# Shaping a minibinder against ferredoxin–NADP reductase

The surface covered by the binder was a patchwork of short strands, helical segments and loops, with hydrophobic, polar and charged side chains. It belonged to ferredoxin–NADP reductase from Oenococcus oeni.

Target sequence: MDNEIFDIAIIGAGPAGLFAQFYAGLRELKTALIEATPRIGGQITALYPEKTILDVAGFLGISGRDLVNELKLQTDLVDSKTFLNSEVTNLKKIASHFEIEINHHASFLAKSVIIASGNGSFSPRKIDVPGSSEAEQSGMLTYLLPGLSEVADKDFAVVGGGNTAVDYAVELIDHDCHVSLIHRRDNFRAMESSVTKLKNSRRTNFLTPMKITGLSPKKEKLEIELQSVPDGAVKRVSVDRLIGGFGFTASSRTINQWEEFPEQFNQGFLTNEAQMTSIAGIFAIGDASIYPGKSDLIATAFGEAPTAINQAVNYFDPDRGGPQHSTSLNKKEVFKHDRIKSRYNS

Starting binder sequence: SEKVTIRIEGDSPEALEKALYEILERALELGGEVYIEWEGNELWIEVEGLPKEALERIKELAEKIARETGVKVKIRIKEEK

A model of the two together, with the target as the first chain:
Amino acid sequence: MDNEIFDIAIIGAGPAGLFAQFYAGLRELKTALIEATPRIGGQITALYPEKTILDVAGFLGISGRDLVNELKLQTDLVDSKTFLNSEVTNLKKIASHFEIEINHHASFLAKSVIIASGNGSFSPRKIDVPGSSEAEQSGMLTYLLPGLSEVADKDFAVVGGGNTAVDYAVELIDHDCHVSLIHRRDNFRAMESSVTKLKNSRRTNFLTPMKITGLSPKKEKLEIELQSVPDGAVKRVSVDRLIGGFGFTASSRTINQWEEFPEQFNQGFLTNEAQMTSIAGIFAIGDASIYPGKSDLIATAFGEAPTAINQAVNYFDPDRGGPQHSTSLNKKEVFKHDRIKSRYNS
Amino acid sequence: SEKVTIRIEGDSPEALEKALYEILERALELGGEVYIEWEGNELWIEVEGLPKEALERIKELAEKIARETGVKVKIRIKEEK
């Protein structure tokens, strides 16, 4: 990392950042996509993974999760690097490059920067009991649903009392799982229809009012120690996985501590029509940017990303020439994805 | 430290999402930490890590959104140790 010089560093792996990474790859640029959290997808993955989005061109309705999956398939087609768990803690101009500091100690160089991080980062709220770290490291404790194609007849526990936990439980029983639903109260604060569906299912076991007091990963199963809230009685259950459904925490980034900190207005970085900020070579797209007439839509961000990439090239390499016409993509021998290959097979 | 707890209920998912977005943006602008959960038809928001004056500004924003959109809000500012 410390020895690499990238053409473009893209900060934030929401939909805007993911599309910018893909488009930069089509321009054959060396890019780094930098994300502070453990996952791509940004606000969509954290808050709205199952919501149907109607206003993304080319899709007759698409869930937030499926949109992020399609964007990931695009980024997998190009030679680019993604750095997760990597908070940009400082941005500094050094000669003709920008030095990007990661997690207060590591750094690398880029010729230009695109800020695509929106207003903050989203992390699931986590359980903290004896054994929870080990359970998470083993993969038996998670905070998001797994891929659902191969989960039938597995035993899940879901812990929480709101829509997040109840929606996870509903999705699991719809895929033929057995679900133990754990909550410290008998009442769930979730959609009444979803709670009723769980109560009517033979696949649901309600473990309420109970709290988790410990986790012990074993060879094939996770042992969950429970304590009855009214009387303190201890119970143990064994499951394939535990999923925490406690909602999400959002927090501000440390962006205001950067040495190169572009001018802001109303929480967004002011940009011109080139998506350039007040600092030459630093661009902003998506919810990170603001300009007259801005609409805060994914569709708008998808238009902003190619503009920012092409204008970044004009900034650091003005002799490179303009973007290639999209119909020449089928001549790129590096694209080997079966879906693309079968469409162009003659 | 203190926190503000905001529960927002309404008949319009679009109004609830707008309220979430506006409160989240303002709380993050002020440097706060925000917990978010959907509880049935209610949006549960807790904001912490801010001085009392900033929490009062978040409360005032939530009350303004309620007037403008017709969503119902229940707001508490609570000291937490």

Every structure and every verdict on binding here came from computation, and none from experiment. The 81-residue starting binder could not be placed reliably on the target. Each design was made from, and compared with, the best one so far, called the parent.

## Tyrosine 35 to phenylalanine and tryptophan 44 to threonine

Mutating tyrosine 35 to phenylalanine in the binder's second strand and tryptophan 44 to threonine in its third left the ranking just as poor. Neither parent nor mutant had a dependable binding position to interpret.

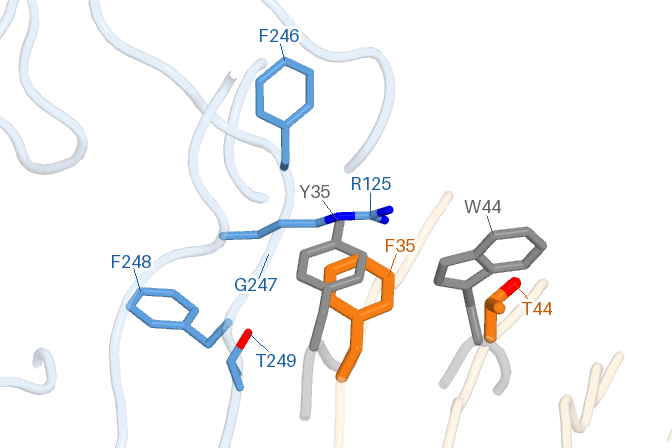
Tyrosine 35 to phenylalanine and tryptophan 44 to threonine, with old side chains gray, new ones orange, and target residues including Arg125 and Phe246 blue. The close-ups each come from a single predicted structure, whose polar contacts are dashed; the text counts only contacts that most of the models share.

## Leucine 24 to phenylalanine and tryptophan 44 to threonine

Pairing leucine 24 to phenylalanine, in the first helix, with tryptophan 44 to threonine made no predicted difference. The binder's placement remained uncertain.

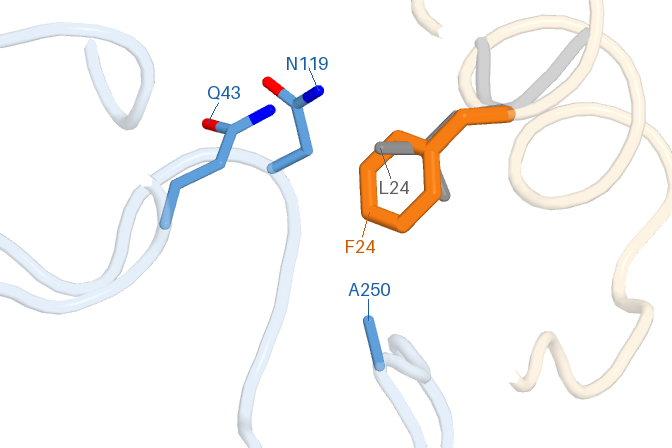
Leucine 24 to phenylalanine near target Gln43, Asn119 and Ala250, with the old binder overlaid on the new pose.

## Asparagine 41 to phenylalanine

Changing asparagine 41 to phenylalanine was also neutral in the prediction. An aromatic ring in this binder loop did not settle the complex, and the starting sequence stayed the parent.

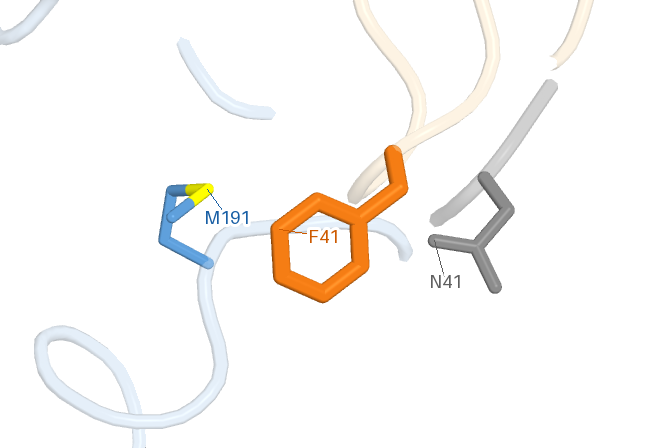
Asparagine 41 to phenylalanine beside target Met191.

## Glutamate 29 to tyrosine, isoleucine 36 to phenylalanine and lysine 59 to alanine

Together, glutamate 29 to tyrosine, isoleucine 36 to phenylalanine and lysine 59 to alanine produced a large predicted gain, and this design became the parent.

The binder now had a credible position. Phe36, in its second strand, nestled against target Leu47, Phe122 and Phe248, and its backbone hydrogen-bonded to that of Phe248. Tyr29, in the first helix, only grazed target Asn266 and Gln267, while Ala59, in the second helix, made no lasting contact. An aromatic ring filling a hydrophobic patch was a plausible explanation, but no mutation was tested separately.

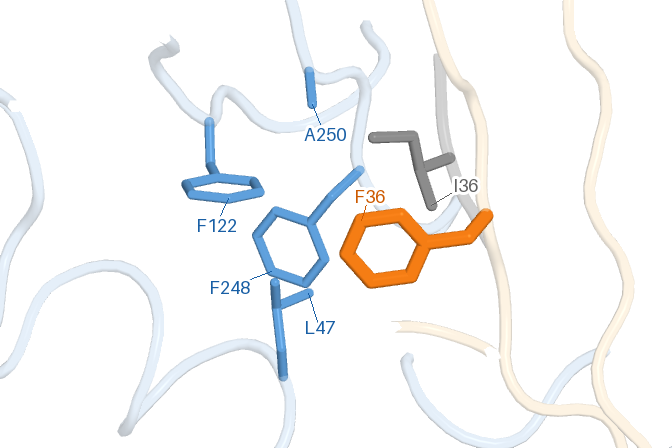
Isoleucine 36 to phenylalanine among target Leu47, Phe122, Phe248 and Ala250.

## Glutamate 17 to valine

With glutamate 17 to valine, the design ranked far worse. Glu17, in the binder's first helix, had rested against target Tyr48, and without it the placement became unreliable. Valine may have lacked the reach and polarity for this spot, and it generally suits helices less well.

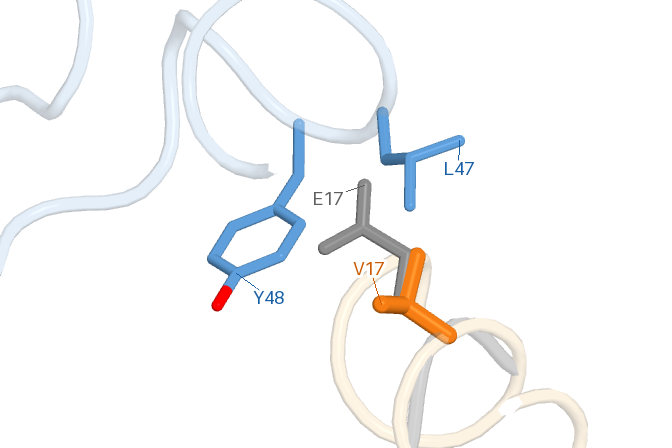
Glutamate 17 to valine near target Leu47 and Tyr48, with the old binder overlaid on the new pose.

## Glutamate 25 to arginine

The predicted effect of glutamate 25 to arginine was positive, and the mutation was kept. In the first helix, Glu25 had lacked a consistent partner. Arg25 lay against target Asn119 and Gln267 and formed a salt bridge with Asp296, suggesting that a positive charge suited this acidic neighborhood.

Other contacts shifted too. Binder Glu17 gained a salt bridge to target Lys51, and the backbone of binder Arg26 hydrogen-bonded to target Gln267. Binder Tyr21 stopped touching target Tyr48 and gained a hydrogen bond to target Asp287.

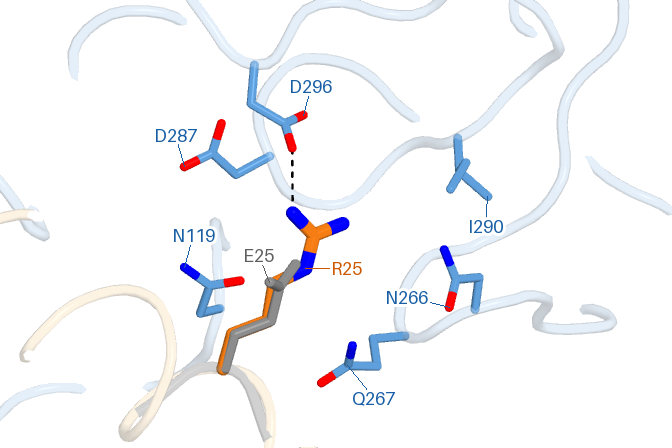
Glutamate 25 to arginine near target Asn119, Gln267 and Asp296, with the old binder overlaid on the new pose.

## Leucine 28 to serine

Mutating leucine 28 to serine brought a large predicted loss. From the first helix, Leu28 had leaned on target Asn119, Ala250 and Ser251, with a backbone hydrogen bond to Ser252. The mutant had no trustworthy placement. Since serine could offer the same backbone bond, the missing nonpolar bulk was the likelier cause.

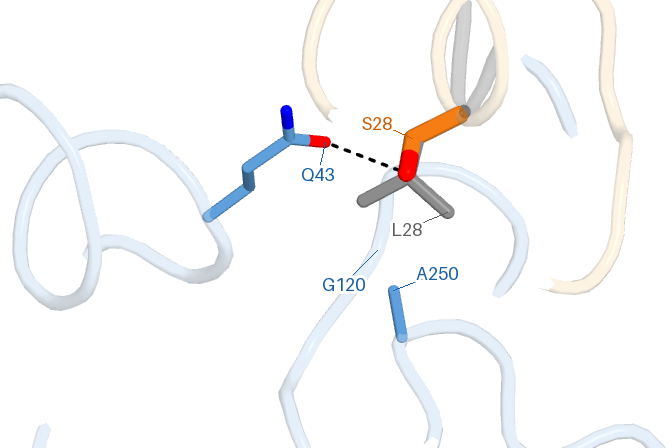
Leucine 28 to serine near target Gln43, Gly120 and Ala250, with the old binder overlaid on the new pose.

## Tyrosine 21 to tryptophan and leucine 50 to valine

The design combining tyrosine 21 to tryptophan with leucine 50 to valine ranked far worse. Tyr21, in the first helix, had hydrogen-bonded to target Asp287 and Asp296, whereas Trp21 sat against Gln43, Asn119, Gly120 and Phe122. Binder Leu24 lost contact with target Phe122, and the salt bridge to target Lys51 passed from binder Glu17 to Glu14.

Losing the tyrosine hydroxyl probably mattered. Binder loop position 50 made no persistent target contact in either form, but its influence could not be excluded.

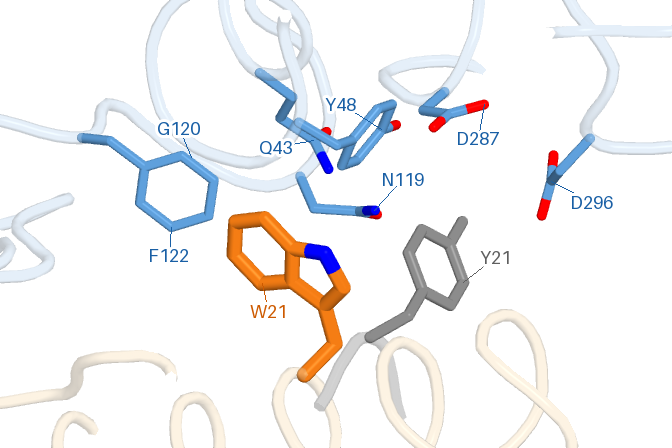
Tyrosine 21 to tryptophan among target Gln43, Asn119, Phe122, Asp287 and Asp296.

## Leucine 24 to valine, leucine 28 to valine and valine 71 to isoleucine

A predicted gain followed leucine 24 to valine, leucine 28 to valine and valine 71 to isoleucine, and all were carried forward. Binder Val24 still touched target Phe122 but gave up Leu47. Binder Val28 traded packing against target Asn119 for Ser252, retaining Ala250, Ser251 and the backbone hydrogen bond. Loop position 71 had no regular target partner before or after.

Shorter hydrophobic side chains may have let the first helix sit more comfortably, although the gain could be assigned only to the combination.

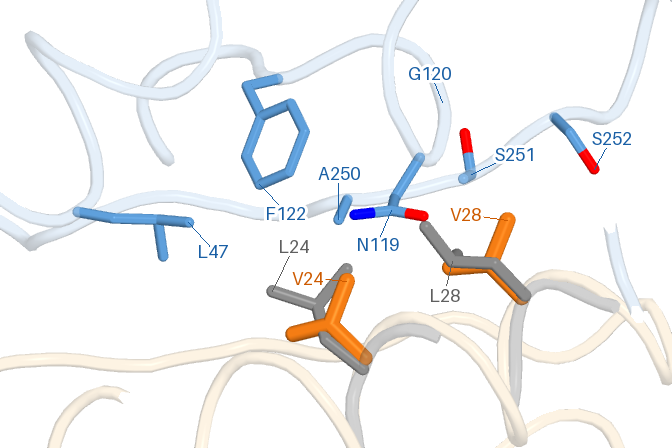
Leucine 24 to valine and leucine 28 to valine near target Leu47, Phe122, Ala250 and Ser252.

## Alanine 54 to valine

Changing alanine 54 to valine left the ranking about level, so the parent was retained. Neither residue, in the second helix, engaged the target consistently. Contacts elsewhere rearranged with little net effect: binder Tyr35, for example, moved its hydrogen bond from the backbone of target Phe246 to that of Gly247.

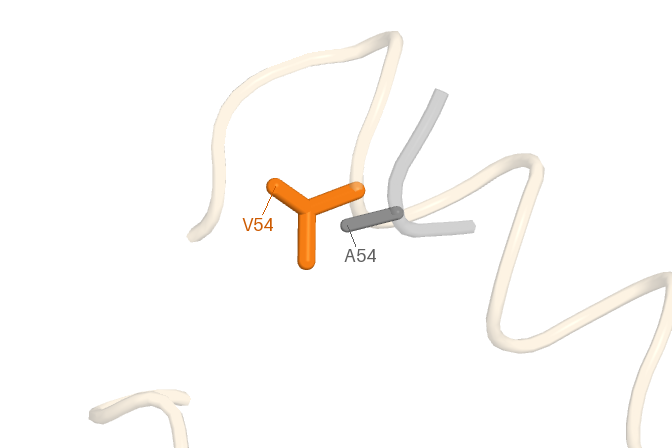
Alanine 54 to valine, with no target residue near enough to draw.

## Tryptophan 38 to phenylalanine

For tryptophan 38 to phenylalanine, the predicted effect was strongly negative. Both versions of this second-strand residue touched target Asn163 and shared a backbone hydrogen bond with it, so local contacts did not explain the loss.

Farther away, some contacts formed, but binder Leu20, Tyr35 and Phe36 lost their packing against target Leu47, Phe246 and Ala46, respectively. The larger ring may have helped hold those residues in place.

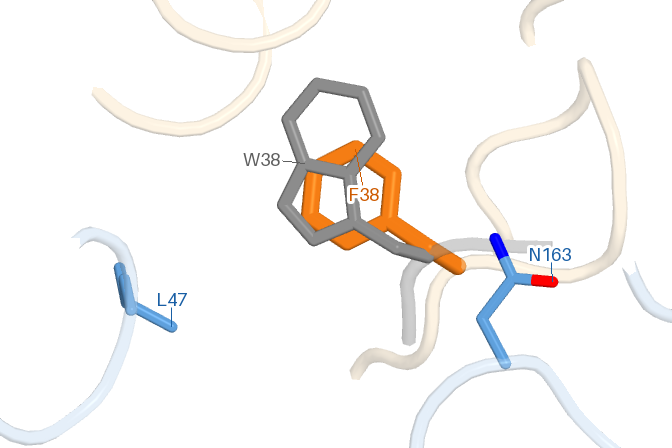
Tryptophan 38 to phenylalanine beside target Leu47 and Asn163.

## Valine 24 to phenylalanine

The mutation of valine 24 to phenylalanine ranked far worse. Binder Val24 had met target Phe122, and with the bulky ring no convincing complex emerged. Crowding between helix and target was a reasonable inference, since leucine and valine had both been accommodated.

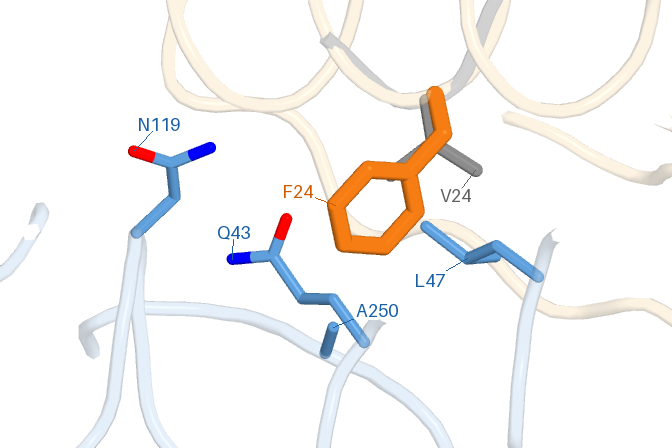
Valine 24 to phenylalanine near target Gln43, Leu47, Asn119 and Ala250, with the old binder overlaid on the new pose.

## Valine 28 to leucine and tryptophan 38 to phenylalanine

Combining valine 28 to leucine with tryptophan 38 to phenylalanine gave a large predicted loss. Binder Leu28 touched target Ala250 and Ser251 but lost Ser252, while binder Phe38 kept its backbone pairing with target Asn163. Among other shifts, binder Tyr21 lost its hydrogen bond to target Asp287. Phe38 alone had already ranked far worse, so leucine could not be blamed; it simply offered no rescue.

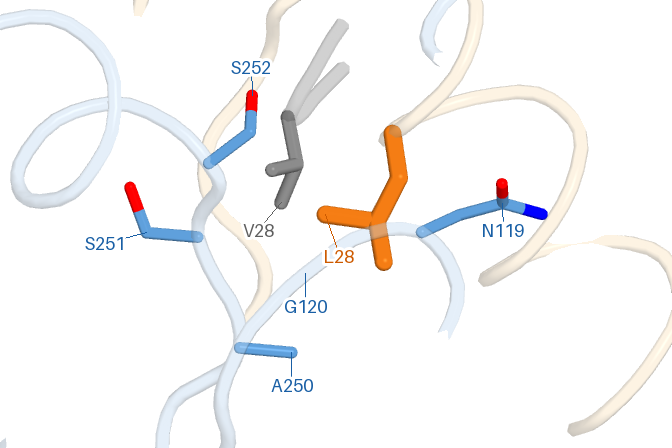
Valine 28 to leucine near target Asn119, Ala250, Ser251 and Ser252.

## Phenylalanine 36 to tryptophan

Mutating phenylalanine 36 to tryptophan had a negative predicted effect. Binder Trp36 preserved the packing against target Ala46, Leu47, Phe122 and Phe248 and the backbone pairing with Phe248. It also reached Thr249 and Ala250 and hydrogen-bonded to the backbone of Ala46. Binder Arg26, however, lost its backbone hydrogen bond to target Gln267. The bigger ring may have nudged the binder out of register, so added contacts did not guarantee a better rank.

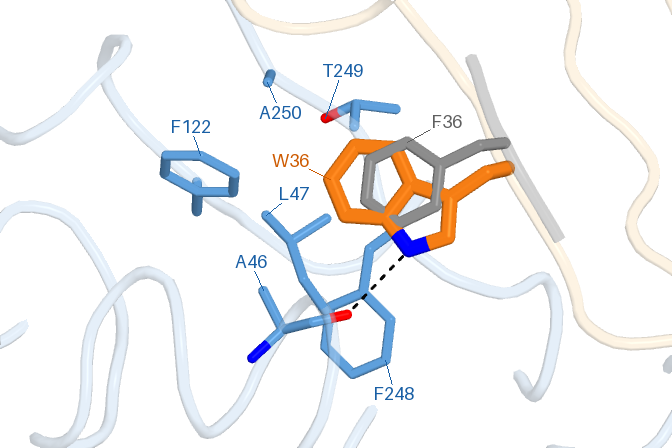
Phenylalanine 36 to tryptophan among target Ala46, Leu47, Phe122 and Phe248.

## The best design and what the target favored

The best design was the one that introduced Val24, Val28 and Ile71, having inherited Arg25, Tyr29, Phe36 and Ala59. It ranked far better than the start, with moderate confidence in its predicted interface.

Final binder sequence: SEKVTIRIEGDSPEALEKALYEIVRRAVYLGGEVYFEWEGNELWIEVEGLPKEALERIAELAEKIARETGIKVKIRIKEEK

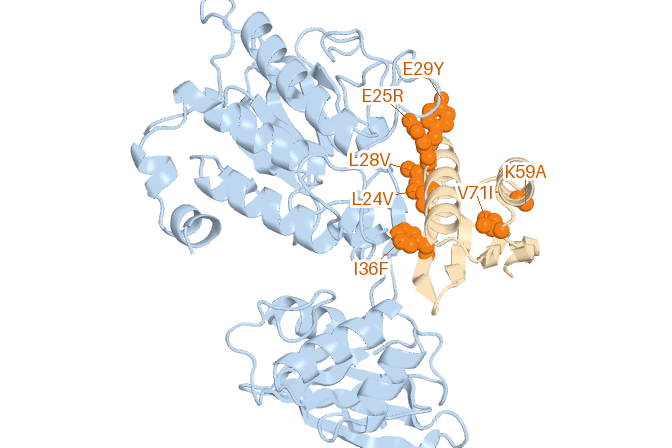
The final complex, with the target pale blue, the binder pale orange, and side chains that differ from the start as orange spheres.

The predictions favored a strand and a helix working together. Along the binder's second strand, Val34, Phe36 and Trp38 made backbone hydrogen bonds with target Ala250, Phe248 and Asn163, respectively. Phenylalanine was preferred at position 36, in the hydrophobic patch, and tryptophan at 38.

On the binder's first helix, they favored compact hydrophobic residues at 24 and 28, accompanied by polar partners: Glu17 beside target Tyr48 and Lys51, Tyr21 hydrogen-bonding to target Asp287 and Asp296, and a positive Arg25 against Asp296.

They argued against valine at binder position 17, phenylalanine at 24 or 38, serine at 28, and tryptophan at 36 and probably at 21.